Designing a minibinder against a PAS domain-containing protein

The target is a PAS domain-containing protein.

Target sequence: MTLRRGVLAAIDADRGAFRSRFSALIDEHGLDLALPPARSDRPADRTERESVLVDRVRAFDDLPLGLTLTGPAYRDTPVVYVNRWFREWTGYALDELRGRNPRLFQGADPDADARADFREALSTWSAVTVELRNRRRDGTPFANRVSLRPLFGDAGTVTHWIAAQEPKAIDRSGEDSR

Starting binder sequence: DHEEEELRLLREIFGDEEAKRKFLERYLEAPRKMYETGYFESREEYERFLERRRRHLEHMHEYVMRERR

Predicted structure:
């Protein structure tokens, strides 16, 4: 199982199953990660489920794989949390990201084809992988492979979305691999 | 408010008979494509995803039908 797929599956794990799936990923991929202690300093309006999901994503703060947790599509998928590694890759602080739609990573030149692909997945409650150009906070372009999937709550509704990002620096020649 | 946004999304999907047909086609094709490209580790994972997704659609449909009353 690829690291990306394993991480997404672990975040989507049933109640009580995350710790064992996290340990299995560590063993399978030889990762140097440890579970952080649960945080108690969270926004007052955050539900227990959202707090669980944030803690799961936070466990991968130092993994070289970008992770963006958002709220539901009807609120335009507002960012809830982005792992530390991807915040550092892009140069954005969490306070700059929280509440905004992840299209912000596209900068001033949004990709219409990528937007259509994301909209299709969101509207059909399915997963998609899209390759597109993103930009760091300072405007530096980078190639990004984004894998988006829904997260279903106990009641059977899609409560959140999770995206894995695999960024790659664009070479010095300026060639676009799109 | 969030209910207004959800109704707008559903209207975009089911606004007329062609939109409904297109949605149903995409709805059915998307998870099949995911399975065919190896997205799931097992048949059981795929079937669980279909069930969760179906349950979500049922909730959305119930919401729309109640708003019409």
């Amino acid at each position: 199982m690829t690291l990306r797929r394993g991480v997404l599956a672990a975040i989507d794990a049933d109640r009580g199953a995350f710790r064992s799936r996290f340990s299995a990923l560590i063993d399978e991929h030889g990762l140097d990660l440890a579970l952080p202690p649960a945080r108690s300093d969270r926004p007052a309006d955050r539900t227990e489920r959202e707090s669980v999901l944030v803690d799961r994503v936070r466990a991968f703060d130092d993994l070289p794989l970008g992770l963006t947790l958002t709220g539901p599509a009807y609120r335009d998928t507002p960012v809830v949390y982005v792992n530390r590694w991807f915040r550092e890759w892009t140069g954005y602080a969490l306070d700059e990201l929280r509440g905004r739609n992840p299209r912000l990573f596209q900068g001033a030149d949004p990709d219409a084809d990528a937007r259509a692909d994301f909209r299709e997945a969101l509207s059909t409650w399915s997963a998609v992988t899209v390759e597109l150009r993103n930009r760091r906070r300072d405007g530096t372009p980078f190639a990004n492979r984004v894998s988006l999937r829904p997260l279903f709550g106990d009641a059977g509704t899609v409560t959140h979305w999770i995206a894995a990002q695999e960024p790659k620096a664009i070479d010095r020649s300026g060639e676009d691999s799109r | 408010d969030h209910e207004e946004e959800e109704l707008r999304l559903l209207r975009e999907i089911f606004g007329d008979e062609e939109a409904k047909r297109k949605f149903l086609e995409r709805y059915l094709e998307a998870p099949r494509k995911m399975y065919e490209t190896g997205y799931f580790e097992s048949r059981e994972e795929y079937e669980r995803f279909l069930e969760r997704r179906r349950r979500h659609l049922e909730h959305m449909h119930e919401y729309v039908m109640r708003e019409r009353r």

Every structure and outcome here comes from computed predictions, with nothing measured experimentally.

What happens when the starting binder takes H56F and H59L together, both in helix 3? The variant is a far poorer predicted binder. H56 hydrogen-bonds to target W125 and the backbones of G156 and V158, while H59 bonds to the target's A155 backbone. The variant cannot be placed reliably on the target. Losing side-chain hydrogen bonds is a plausible cause, though neither edit can be blamed alone.

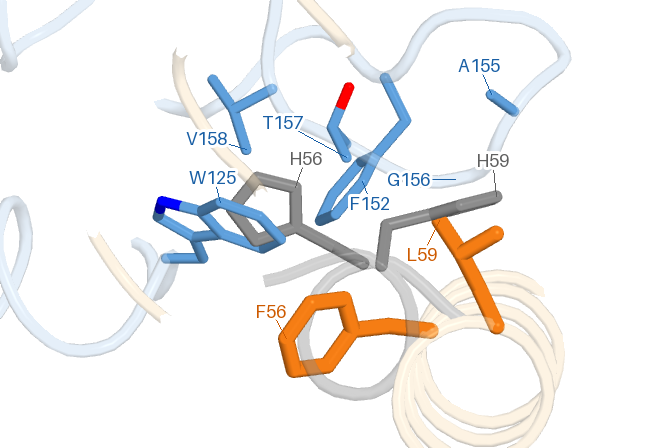
H56F and H59L near target W125, F152 and A155 to V158, with old side chains gray, new ones orange and target residues blue. Dashes in these pictures mark polar contacts in a single prediction; the description keeps to bonds found in a majority of the models.

How does Y39W, in the binder's loop after helix 2, compare with the start? It is expected to be a much stronger binder. Tyrosine rests against target A127 and R149, hydrogen-bonding to R149 and, through backbone, to R5. Tryptophan gives up those bonds but covers target R5, L8, A127, S147 and R149, suggesting that broad packing matters more here. This design becomes the running best.

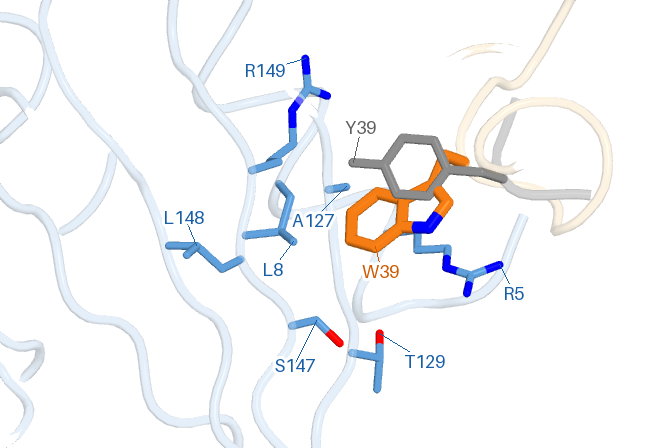
Y39W among target R5, L8, A127, S147 and R149.

What does R53L in helix 3 do to the running best? It is expected to hurt badly. Arginine hydrogen-bonds to the backbone of target T124 and W125 and lies against W125 and F152. With leucine, no dependable binding arrangement emerges, probably because its side chain cannot donate those bonds. R53 stays.

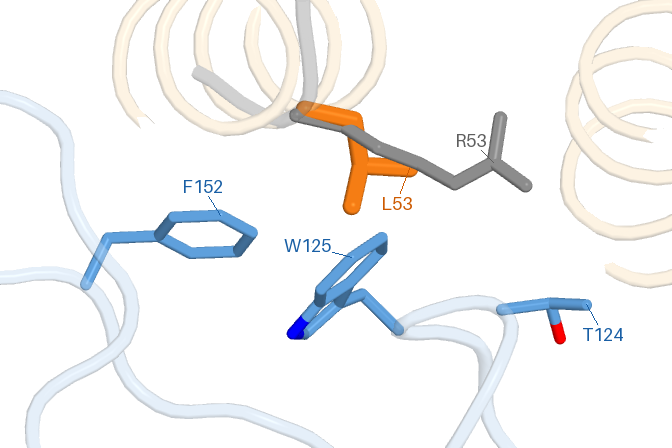
R53L beside target T124, W125 and F152.

How does the neighboring edit R52K fare? It gives a poorer predicted binder and is dropped. Both side chains touch target F152, but lysine shifts the salt bridge from target D12 to D14 and loses a hydrogen bond to the F152 backbone. Positive charge alone apparently does not reproduce what arginine offers.

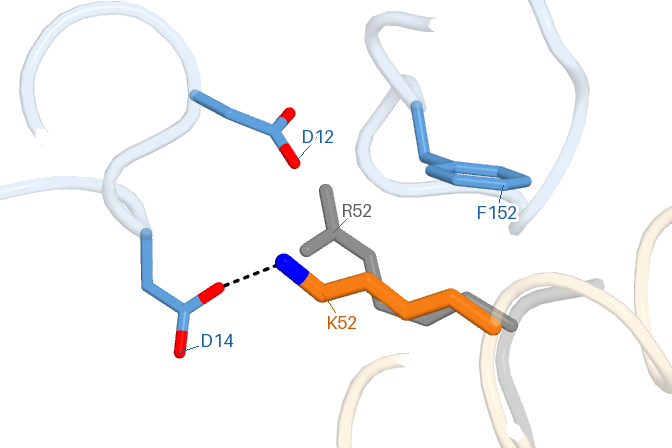
R52K with target D12, D14 and F152.

What follows from pairing T37D, at the end of helix 2, with W39Y? The variant is expected to be a much weaker binder. The running best has a backbone hydrogen bond from T37 to target R5 and broad packing from W39, whereas this variant has no trustworthy placement. Returning to tyrosine probably costs packing, but the start has tyrosine and still forms an interface, so aspartate may also contribute. Neither edit is kept.

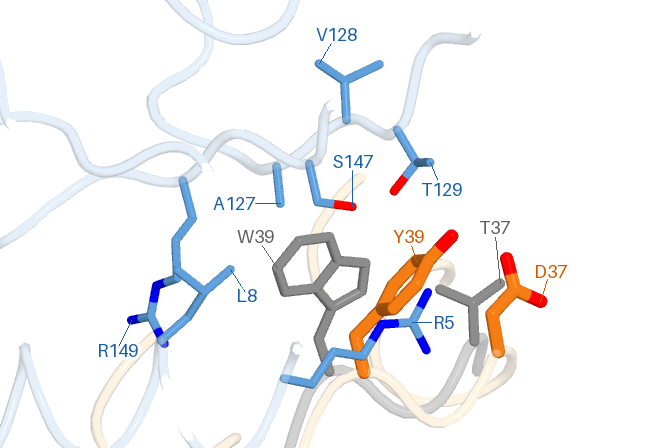
T37D and W39Y, laid onto the earlier design's pose, near target R5, L8, A127 and R149.

What about T37E together with M60V in helix 3? The pair is expected to help. In this trial E37 only grazes target R5, where threonine has a backbone hydrogen bond. V60 sits against target W125 as methionine does, and binder H56 loses its hydrogen bond to that tryptophan. These contacts do not explain the gain, and neither edit can take sole credit. Both are carried forward.

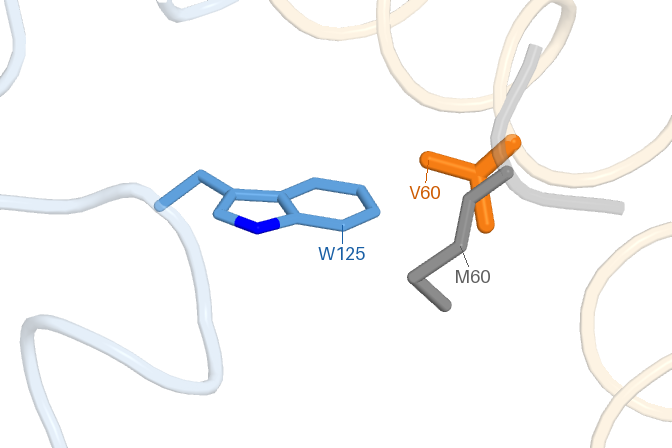
M60V next to target W125.

How does K20A in helix 2 affect the design? The result is a better predicted binder and the new running best. Neither side chain keeps steady contact with the target, so the effect is presumably indirect, perhaps through alanine's preference for helices. Elsewhere, binder R26 gains a hydrogen bond to target S123 and binder H56 regains its bond to W125, while some packing against target E120 and T124 disappears.

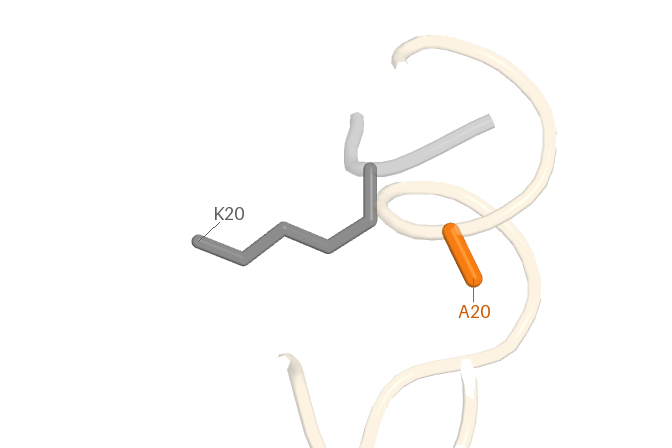
K20A, with no target residue close enough to be drawn.

What is the effect of A30V, also in helix 2? It is expected to hurt. Alanine just brushes target T124 and S126, while valine presses against target E120 and S126. Binder R53 gains a hydrogen bond to S126, but binder R26 loses its bond to S123. The bulkier, branched residue may shift how the helix sits. A30 is retained.

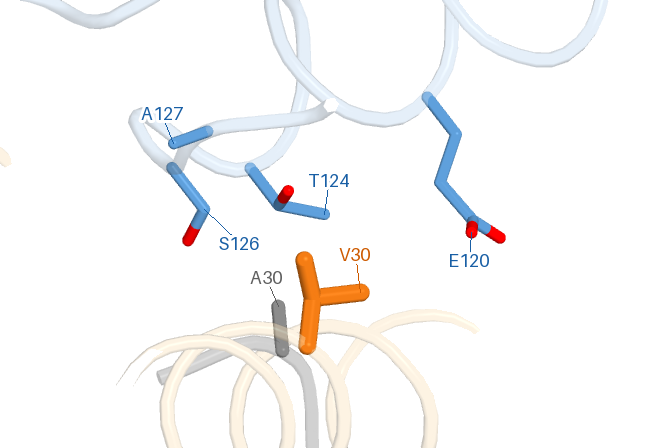
A30V facing target E120, T124, S126 and A127.

Where does R52L stand against the running best? Predicted binding is about the same, and R52 stays. Leucine gives up the salt bridge to target D12 but keeps contact with target F152 and reaches D154 and G156. The added packing, which lysine does not supply, may compensate for the lost bridge.

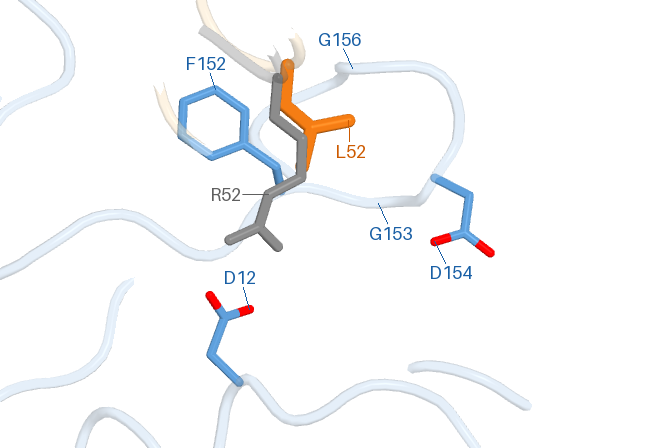
R52L near target D12, F152, D154 and G156.

What comes of R55F, one turn along helix 3? It is expected to make little difference and is not adopted. Arginine lies against target G156, and phenylalanine touches both G156 and T157. Binder H56 meanwhile loses its backbone hydrogen bond with G156, which may offset the extra contact.

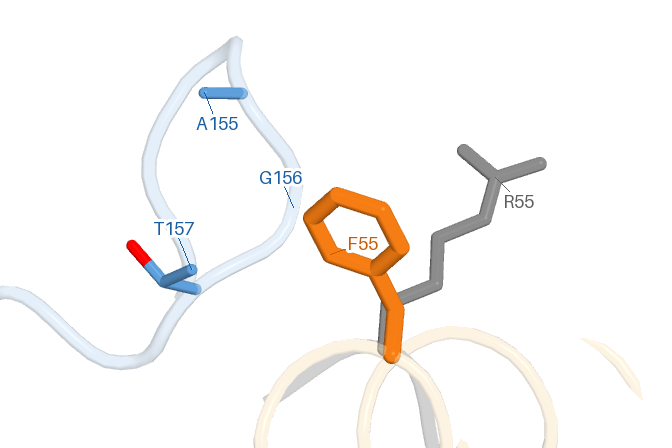
R55F alongside target A155, G156 and T157.

And R55Q at the same position? Predicted binding is essentially unchanged, so R55 remains. Glutamine meets target G156 just as arginine does. With charged, aromatic and neutral polar residues faring alike, this contact seems to demand no particular chemistry.

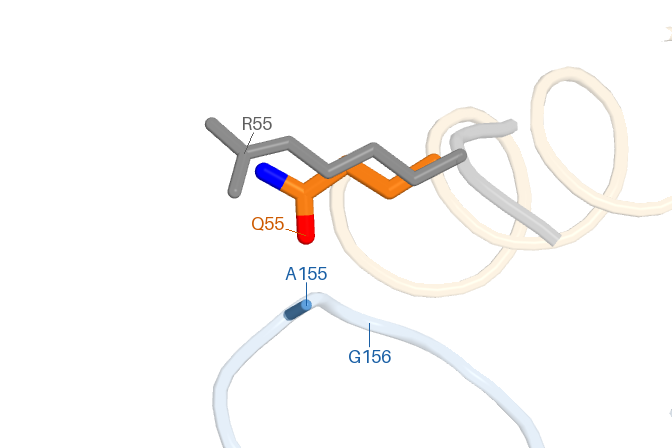
R55Q alongside target A155 and G156.

How does the design respond to F49I in helix 3? It is expected to be a weaker binder. Phenylalanine spans target P150 and F152, but isoleucine reaches only F152. Target W125 also loses packing from binder R53 while gaining some from binder F23. The aromatic ring probably covers this nonpolar patch better, and F49 is kept.

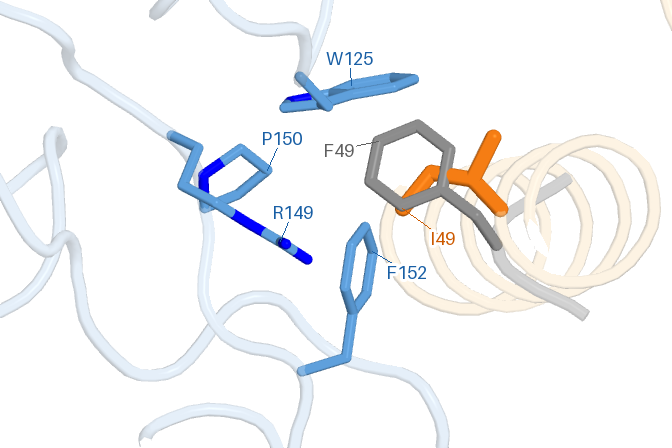
F49I near target W125, R149, P150 and F152.

What do F23V and A30I do together in helix 2? They make a far poorer predicted binder. F23 rests on target S123 and T124, whereas valine makes no lasting contact. I30 meets target E120 and S126, as V30 does, and binder R26 again loses its bond to S123. Binder W39 also loses target S147, although binder E37 gains a salt bridge to R5. Lost packing and added bulk may both matter, but the trial cannot separate them. Both edits are dropped.

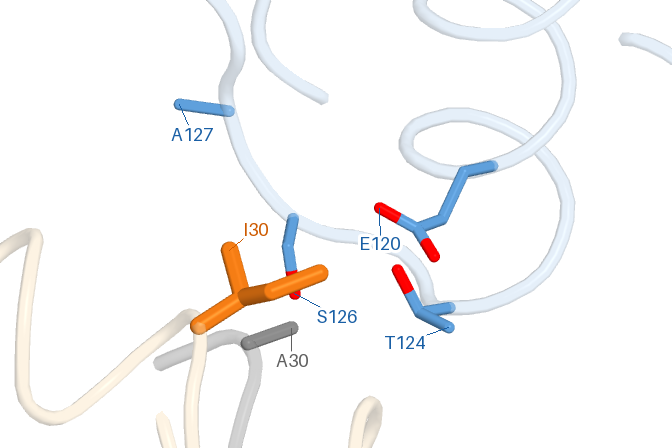
A30I facing target E120, T124, S126 and A127.

What does W39M do in the binder's loop? It is expected to hurt greatly. Methionine keeps target A127 and S147 and adds V128, but lets go of R5, L8 and R149. A backbone hydrogen bond between binder E37 and target R5 goes too. Like tyrosine, methionine seems too small to span the surface that tryptophan covers, so W39 stays.

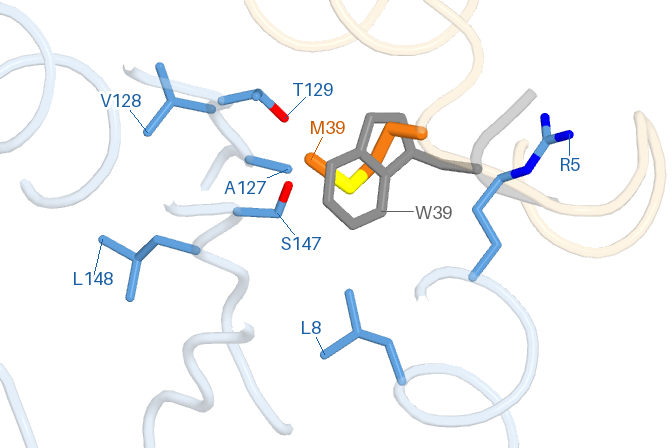
W39M among target R5, L8, A127, V128 and S147.

How does L57R in helix 3 turn out? The variant is expected to be a much weaker binder and is set aside. Both residues lie against target W125, and binder R26 trades its hydrogen bond to target S123 for packing on E120. The contacts hardly explain so large a loss, though holding a charge in a partly buried spot could be costly.

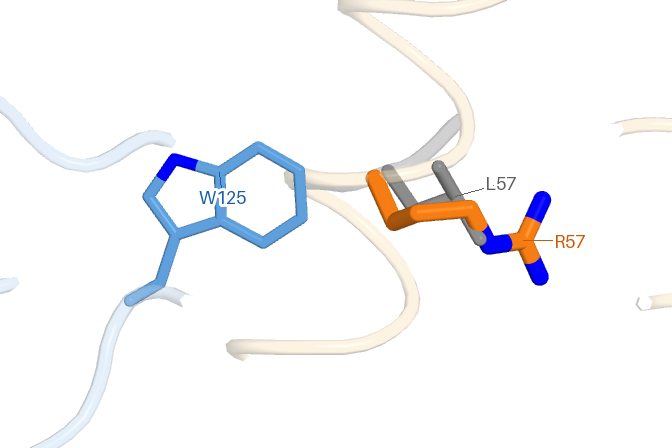
L57R next to target W125.

The best design overall carries K20A, T37E, Y39W and M60V. It is a far better predicted binder than the start, with a confidently modelled interface.

Final binder sequence: DHEEEELRLLREIFGDEEAARKFLERYLEAPRKMYEEGWFESREEYERFLERRRRHLEHVHEYVMRERR

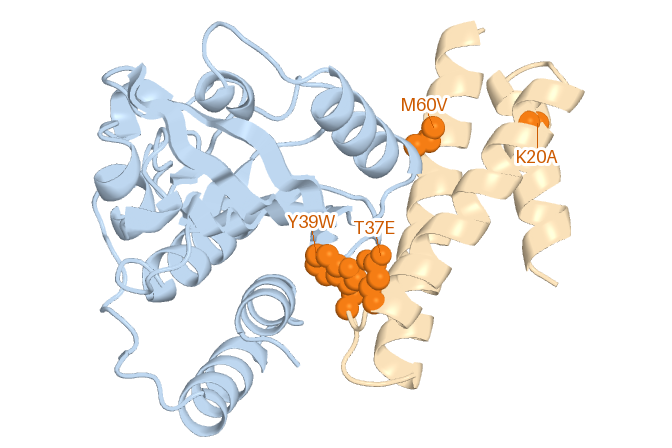
The final complex, with the target pale blue, the binder pale orange and the side chains changed by K20A, T37E, Y39W and M60V as orange spheres.

The predictions favor a binder with tryptophan at position 39, spanning target R5, L8, A127, S147 and R149, and phenylalanine at 49, covering target P150 and F152. Around target W125, they favor nonpolar leucine at 57 beside arginine at 53, which bonds to the target's backbone. Binder H56, H59 and F23 also appear worth keeping, and E37 with V60 is expected to help, though that evidence comes only from paired edits.

Alanine is preferred over lysine at binder position 20 and over valine at 30. Position 55 tolerates varied chemistry, and 52 accepts arginine or leucine better than lysine. The predictions argue against smaller side chains at 39 and 49, branched bulk at 30, arginine at 57, and nonpolar replacements for R53 or the histidine pair.